# Nanobody mutations against a Roadblock/LAMTOR2 domain-containing protein

The target is a bacterial Roadblock/LAMTOR2 domain-containing protein: MMVERLRELQASSPDIEASAIVSVDGLTIASALPQGVEEDRVSAMSAAMLSLGERIANELGRGSLDQVYIKGEKGYVVLMSVGEEAVLTALAREQAKLGLLFLDMRRAAEDLTKMI

The starting binder is a nanobody, numbered sequentially along its chain: EVQLVESGGGLVQAGGSLRLSCAASGSISNASLLGWYRQAPGKQRVVVASILSSGETLYSNSVKGRFTISRDNAKNTVYLQMNSLKPEDTAVYYCWLRLRGRRFYWGQGTQVTVSS

The predicted pose of the binder on its target:
């Protein structure tokens, strides 16, 4: 069910190349990854982004972390909370439109929160 | 503040089993995530197993099928049953828990050494 929702996200948002649901301590709950993308590496990097992002948000008075995005030369990594225990991470192509990407991921995260 | 004390570590031959215990000084029933991580000499800490608040258990790929995490809320204790141990499982094992509100607590660790 969760894997199906990830596949639906990627089908409706073709700029998303990979997605996963990761526990906040860095274990994979579900994933839809292409060949050559290592599940454990995506999960470990998601937990690292969450840990640092939460620390930054708290120390700088920004409240609870909601989302993190990283823009590289070849695309984006976006992380959004799924409840208190998990996060949705997506890898997106550089041509992705950020507004649409965030909207699609927010809707998926809301659906996934109900499935945990 | 919650204190965590790990026990059950030791020296064991490859193929053997150990059961780690983590006693908490307070109730763990309100923890949002419970888990075990390990750190081998010269390596970064990695998570090996966790329990979500739903009761769902998660495992890293390196320990799936060999390790089992469980909890006993009445005893405020988390367990890690480790079977079919390998030399690469040698590490200090730490339990940890996250209470709602994103507070993390860690134990002092217990040494597991697996001889070939």
């Amino acid at each position: 069910m969760m894997v199906e929702r990830l596949r639906e996200l990627q089908a409706s948002s073709p700029d998303i190349e990979a997605s996963a649901i990761v526990s906040v301590d860095g274990l994979t709950i579900a994933s839809a990854l292409p060949q050559g993308v290592e599940e454990d590496r995506v999960s470990a990097m998601s937990a690292a982004m969450l840990s640092l992002g939460e620390r930054i948000a708290n120390e700088l008075g920004r409240g609870s972390l909601d989302q993190v995005y990283i823009k590289g030369e070849k695309g984006y990594v976006v992380l959004m909370s799924v409840g208190e225990e998990a996060v949705l991470t997506a890898l997106a192509r550089e041509q992705a439109k950020l507004g649409l990407l965030f909207l699609d991921m927010r809707r998926a995260a809301e659906d996934l929160t109900k499935m945990i | 503040e919650v204190q965590l004390v790990e026990s059950g570590g030791g020296l064991v031959q490859a193929g053997g089993s150990l059961r780690l215990s983590c006693a908490a000084s307070g109730s763990i029933s309100n923890a949002s995530l419970l888990g075990w991580y390990r750190q081998a000499p010269g390596k970064q800490r990695v998570v090996v197993a966790s329990i979500l608040s739903s009761g769902e258990t998660l495992y890293s790929n390196s320990v799936k099928g060999r390790f089992t995490i469980s909890r006993d809320n009445a005893k405020n204790t988390v367990y890690l049953q480790m079977n079919s141990l390998k030399p690469e499982d040698t590490a200090v094992y730490y339990c940890w828990l996250r209470l709602r509100g994103r507070r993390f607590y860690w134990g002092q660790g217990t040494q597991v050494t697996v001889s070939s």

All structures and outcomes here are computed predictions, and none has been checked by experiment.

## CDR1 and CDR2

Q: After L33F in CDR1, is the binder predicted to attach better than before?

A: No, far less well. Binder L33 rests against target D25, whereas the mutant has no reliable modelled pose. The ring may be too bulky here, but there are no new contacts to confirm that.

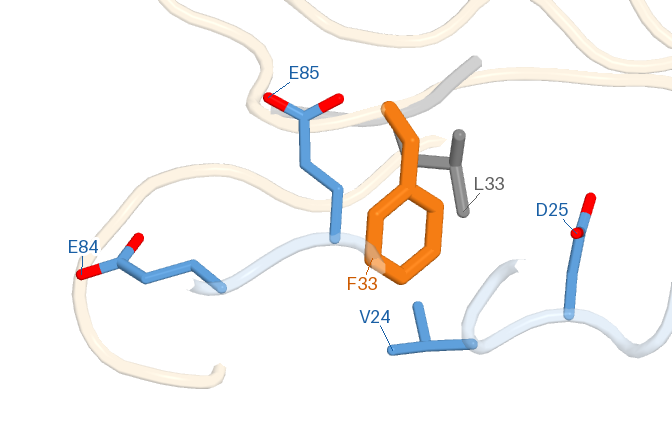
L33F overlaid on the parent's pose near target V24, D25, E84 and E85, with the old side chain gray, the new one orange and target residues blue. Throughout, dashed lines are the polar contacts of just the one model drawn; the discussion ignores those that don't recur across predictions.

Q: What happens to predicted binding with E56I in CDR2?

A: It improves greatly, and this mutant becomes the parent sequence. Binder E56 only grazes target I29, while I56 settles against target I116. A hydrophobic side chain probably suits these nonpolar neighbours, and shedding a negative charge may help against an acidic target.

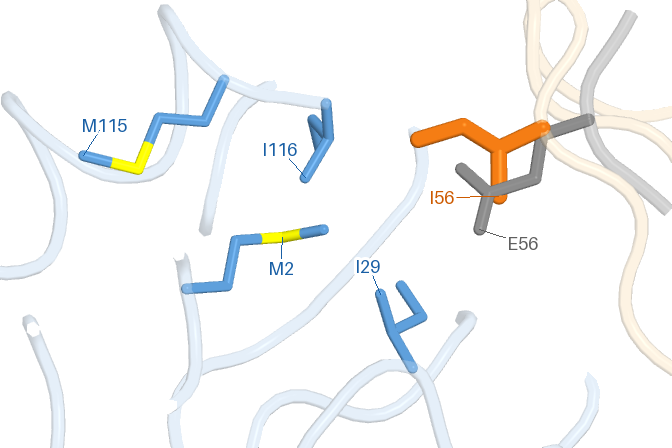
E56I with target M2, I29, M115 and I116.

Q: Would L33R in CDR1 be a step backward?

A: Yes, predicted binding worsens. Arginine keeps leucine's contact with target D25, adds a salt bridge to it and reaches target V24. Binder N61 also gains contact with target D40, but binder R98 loses its salt bridge to target E54. The longer side chain may make its own ion pair at a neighbour's expense.

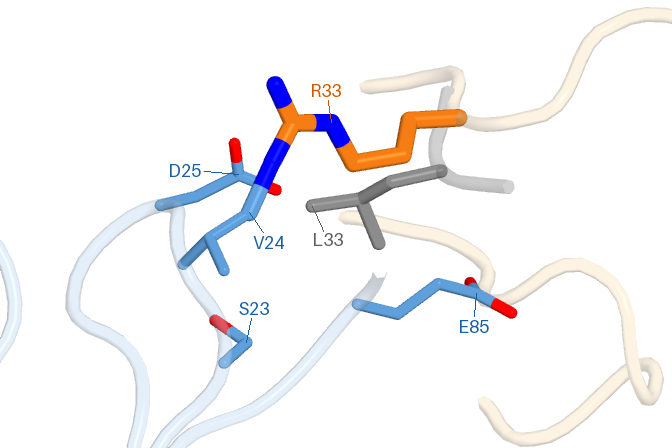
L33R with target S23, V24, D25 and E85.

Q: With S54R in CDR2 and R100V in CDR3, is the binder expected to attach better?

A: No, about as before, so the parent sequence stays. Binder S54 skims target E85 and I116, while R54 lies against I116 and hydrogen-bonds to the backbone of target K114 and I116. Binder position 100 hardly meets target E84 either way. The added bonds may be too exposed to count, or the mutations may offset each other.

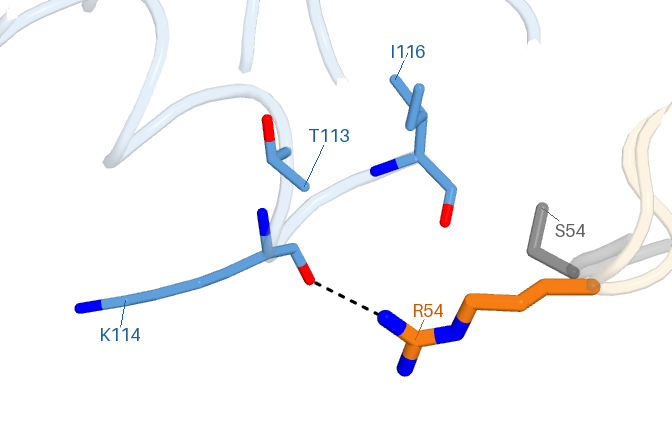
S54R with target T113, K114 and I116.

Q: What does S50L in CDR2 do to predicted binding?

A: It gets much weaker. Binder S50 hydrogen-bonds to target D25, and with leucine no dependable pose emerges. A larger, nonpolar side chain plausibly crowds the aspartate while denying it a polar partner.

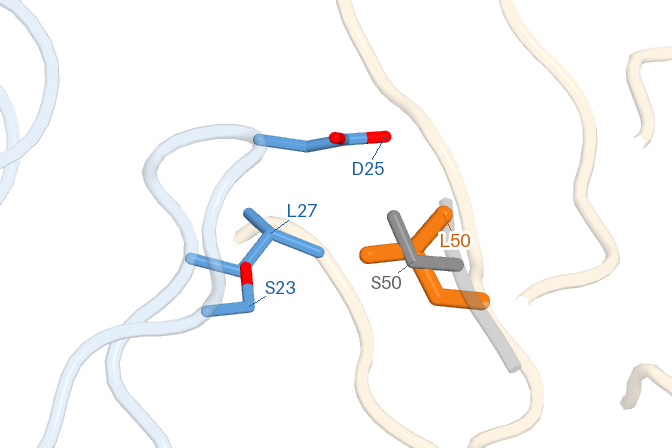
S50L with target S23, D25 and L27.

## Facing target V24 to L27

Q: Would R98I in CDR3 set the binder back?

A: Yes, modelled binding worsens. Binder R98 leans on target V24 and forms a salt bridge with target E54. Isoleucine, shorter and uncharged, loses the bridge and scarcely reaches V24, while binder I56 loses contact with target I116. Both reach and charge seem to matter here.

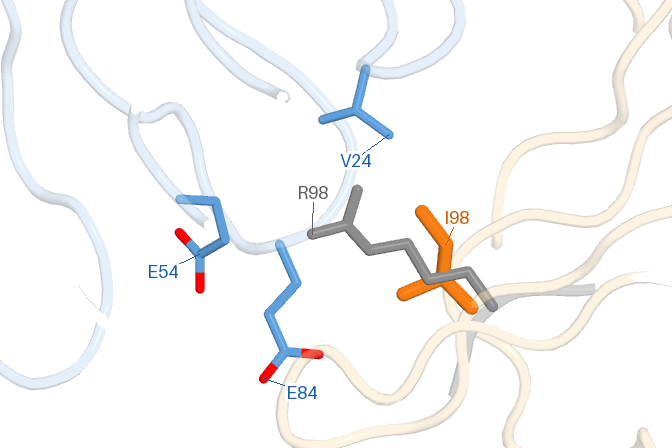
R98I with target V24, E54 and E84.

Q: After S50H in CDR2 and R100N in CDR3, is attachment predicted to be better?

A: No, it is far poorer. Like serine, binder H50 hydrogen-bonds to target D25, and it also presses against D25 and target L27. Binder position 100 still just brushes target E84. Neither mutation is isolated, but alongside S50L this suggests that position 50 has little spare room, even for a polar group.

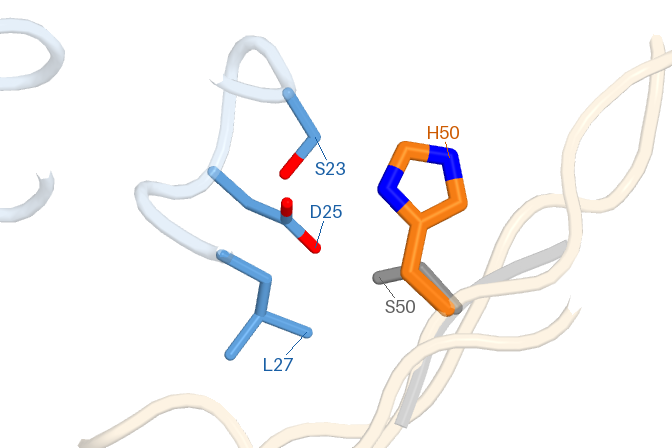
S50H with target S23, D25 and L27.

Q: What happens to predicted binding if we go with Y59H in CDR2?

A: It is roughly unchanged, and the parent sequence stays. Either ring makes only glancing contact with target L27, so there is probably little to gain or lose.

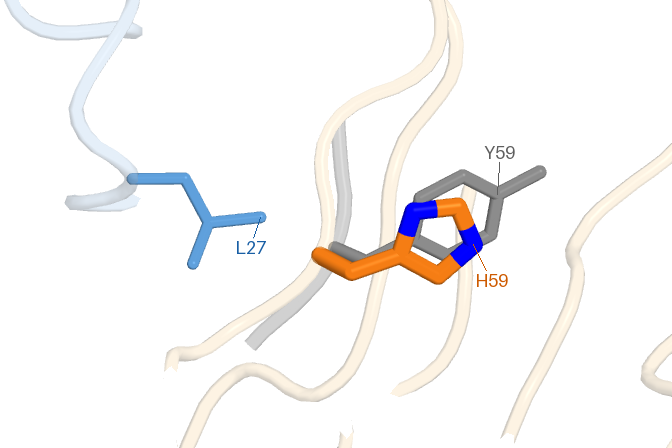
Y59H with target L27.

## Around target E84 and E85

Q: Would S32V in CDR1 be a step backward?

A: No, it is a predicted step forward, and the mutant becomes the parent sequence. Binder S32 hardly reaches target E84 and E85, whereas valine nestles against both. Glutamate has a nonpolar stem, which a small branched side chain can plausibly cover.

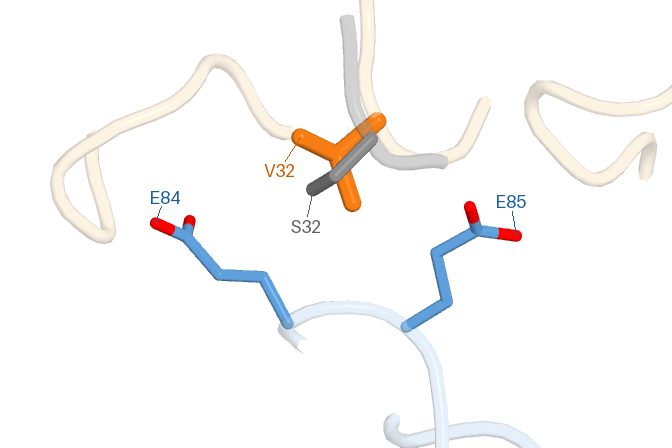
S32V with target E84 and E85.

Q: With S53R in CDR2 and F104D in CDR3, is the binder expected to attach better?

A: Yes, and both mutations enter the parent sequence. Binder S53 hydrogen-bonds to target E85 through its backbone and side chain, yet R53 holds no lasting target contact, nor does binder position 104 before or after. Elsewhere, binder R98 gains a hydrogen bond to the backbone of target E84, and binder R102 comes to rest on E84. CDR3 may sit more favorably, but the mutated residues' own contacts do not explain the gain, and neither can be credited alone.

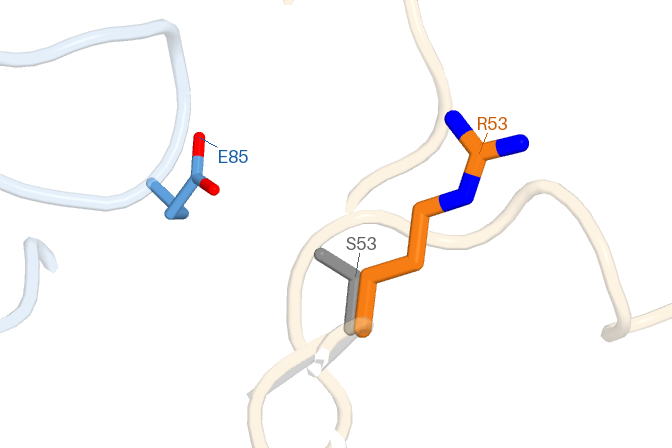
S53R with target E85.

Q: What happens to modelled binding with L33F in CDR1 and R102K in CDR3?

A: It gets much weaker. Binder F33 spreads beyond target D25 onto S23 and V24. Binder W96 shifts from D25 to V24, and binder R98 loses its hold on V24.

Binder K102 keeps arginine's salt bridge to target E54. It trades a hydrogen bond to target S64 for simple contact, bonds to the backbone of target L65, and meets target E84 through a backbone hydrogen bond instead of packing. Since L33F fares badly alone, crowding at position 33 is the likelier cause, and lysine's own effect remains unknown.

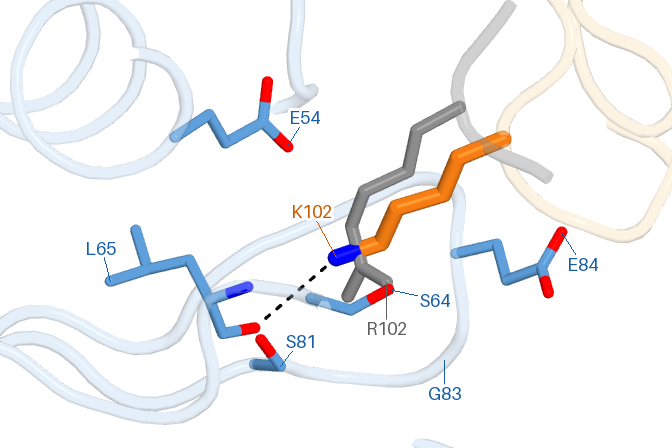
R102K with target E54, S64, L65, S81, G83 and E84.

## Along CDR2 and into CDR3

Q: Would I56Y and L58I, both in CDR2, be a step backward?

A: Yes, predicted binding worsens. In the current parent sequence, binder I56 only grazes target M2, and Y56 similarly grazes target I29. Binder position 58 lies against target L27 and I29 with either side chain. Binder R102 even gains packing with target S64 and a hydrogen bond to target S81. These contacts do not account for the loss or assign it to either mutation.

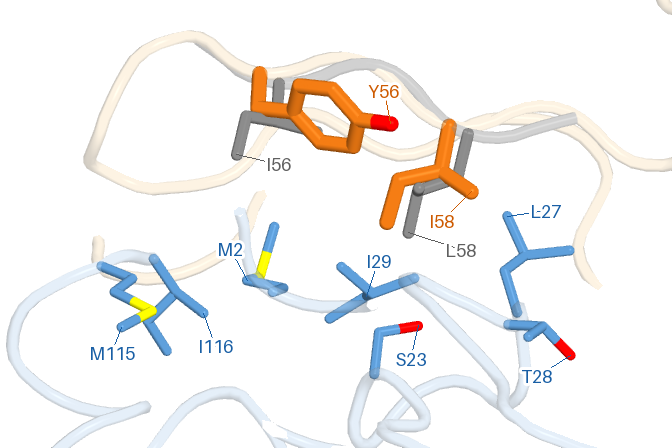
L58I and I56Y with target M2, S23, L27, T28, I29, M115 and I116.

Q: After S50I in CDR2, is the binder predicted to attach better?

A: No, less well. Isoleucine replaces serine's hydrogen bond to target D25 with packing against D25 and target L27. Binder Y37 now hydrogen-bonds to D25, and binder S54 makes a backbone-to-backbone bond with target I116. However, binder L33 moves from D25 to target E85, binder L52 loses E85, and binder R98 loses target V24. Extra bulk appears to push the interface out of register.

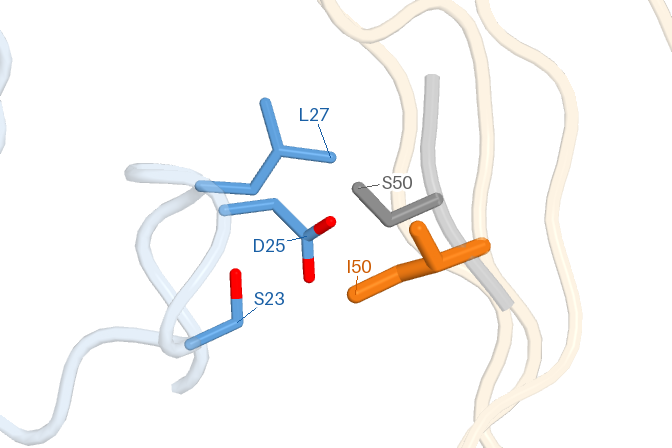
S50I with target S23, D25 and L27.

Q: What does R100K in CDR3 do to predicted binding?

A: Very little, so the parent sequence stays. Both side chains are positive and only skim target E84, which suggests a peripheral position.

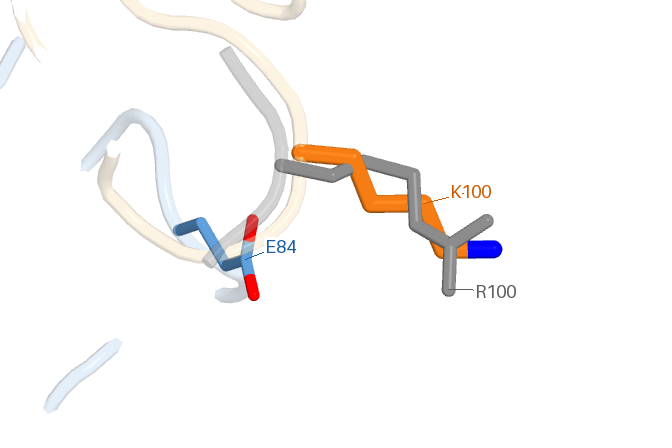
R100K with target E84.

Q: Would S50L and S54Y, both in CDR2, set the binder back?

A: Yes, predicted binding worsens greatly. Binder L50 contacts target D25 and L27 but lacks serine's hydrogen bond. Binder Y54 rests against target I116, giving up S54's bond to that residue's backbone. As with S50I, binder Y37 bonds to D25, binder L33 slides from D25 to target E85, and binder L52 and R98 lose target E85 and V24, respectively. S50L alone is very damaging and could explain this result.

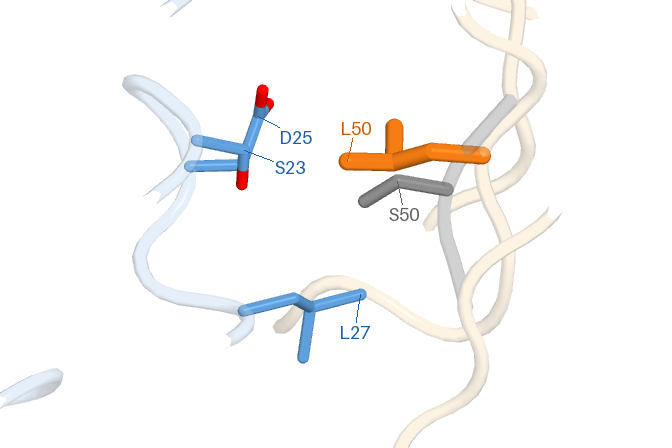
S50L with target S23, D25 and L27.

Q: With L58Y in CDR2, is the binder expected to attach better?

A: No, far less well. Tyrosine keeps leucine's contacts with target L27 and I29 and adds target T28. The contacts alone do not explain the drop, though a large ring with a polar tip may fit this hydrophobic patch poorly.

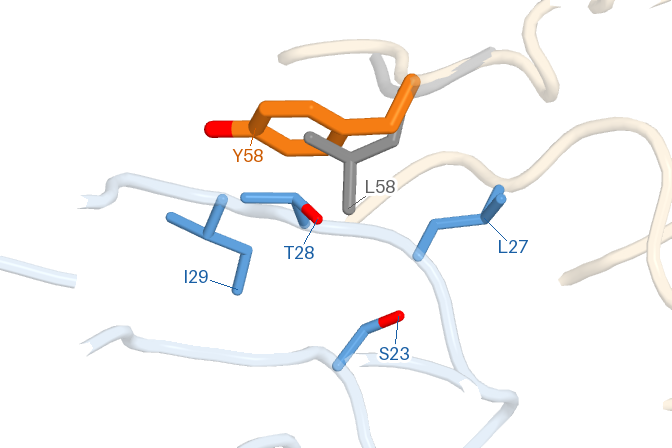
L58Y with target S23, L27, T28 and I29.

## What the target wants

The best design carries S32V, S53R, E56I and F104D. It has a confidently modelled interface and is predicted to bind far better than the starting nanobody.

Its sequence is: EVQLVESGGGLVQAGGSLRLSCAASGSISNAVLLGWYRQAPGKQRVVVASILRSGITLYSNSVKGRFTISRDNAKNTVYLQMNSLKPEDTAVYYCWLRLRGRRDYWGQGTQVTVSS

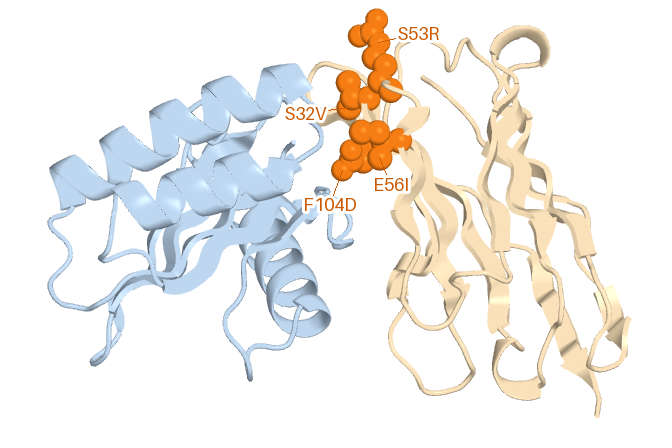
The final complex, with the target pale blue, the binder pale orange and side chains that differ from the start as orange spheres.

The predictions favor a close fit around target D25, with a small hydrogen-bonding serine at binder position 50 and leucine at 33. Binder Y37, V47 and W96 complete that surround, and framework N61 hydrogen-bonds to target D40, though these four are never varied. Target L27 and I29 suit leucine at binder position 58, with binder L52 also covering I29. Nearby, position 56 does much better with isoleucine than glutamate, although its contact with target I116 does not persist.

On the acidic side, the predictions favor a long, positive side chain at binder position 98, which joins binder R102 in pairing with target E54, and a compact valine at 32 against target E84 and E85. Binder R53 and D104 are supported only as a pair, while positions 59 and 100 seem tolerant of conservative changes.

The models argue against larger side chains at binder positions 33 and 50, tyrosine at 58, and giving up the salt bridge at 98. Extra contacts alone do not make a better design, especially when they displace existing ones around target V24 and D25.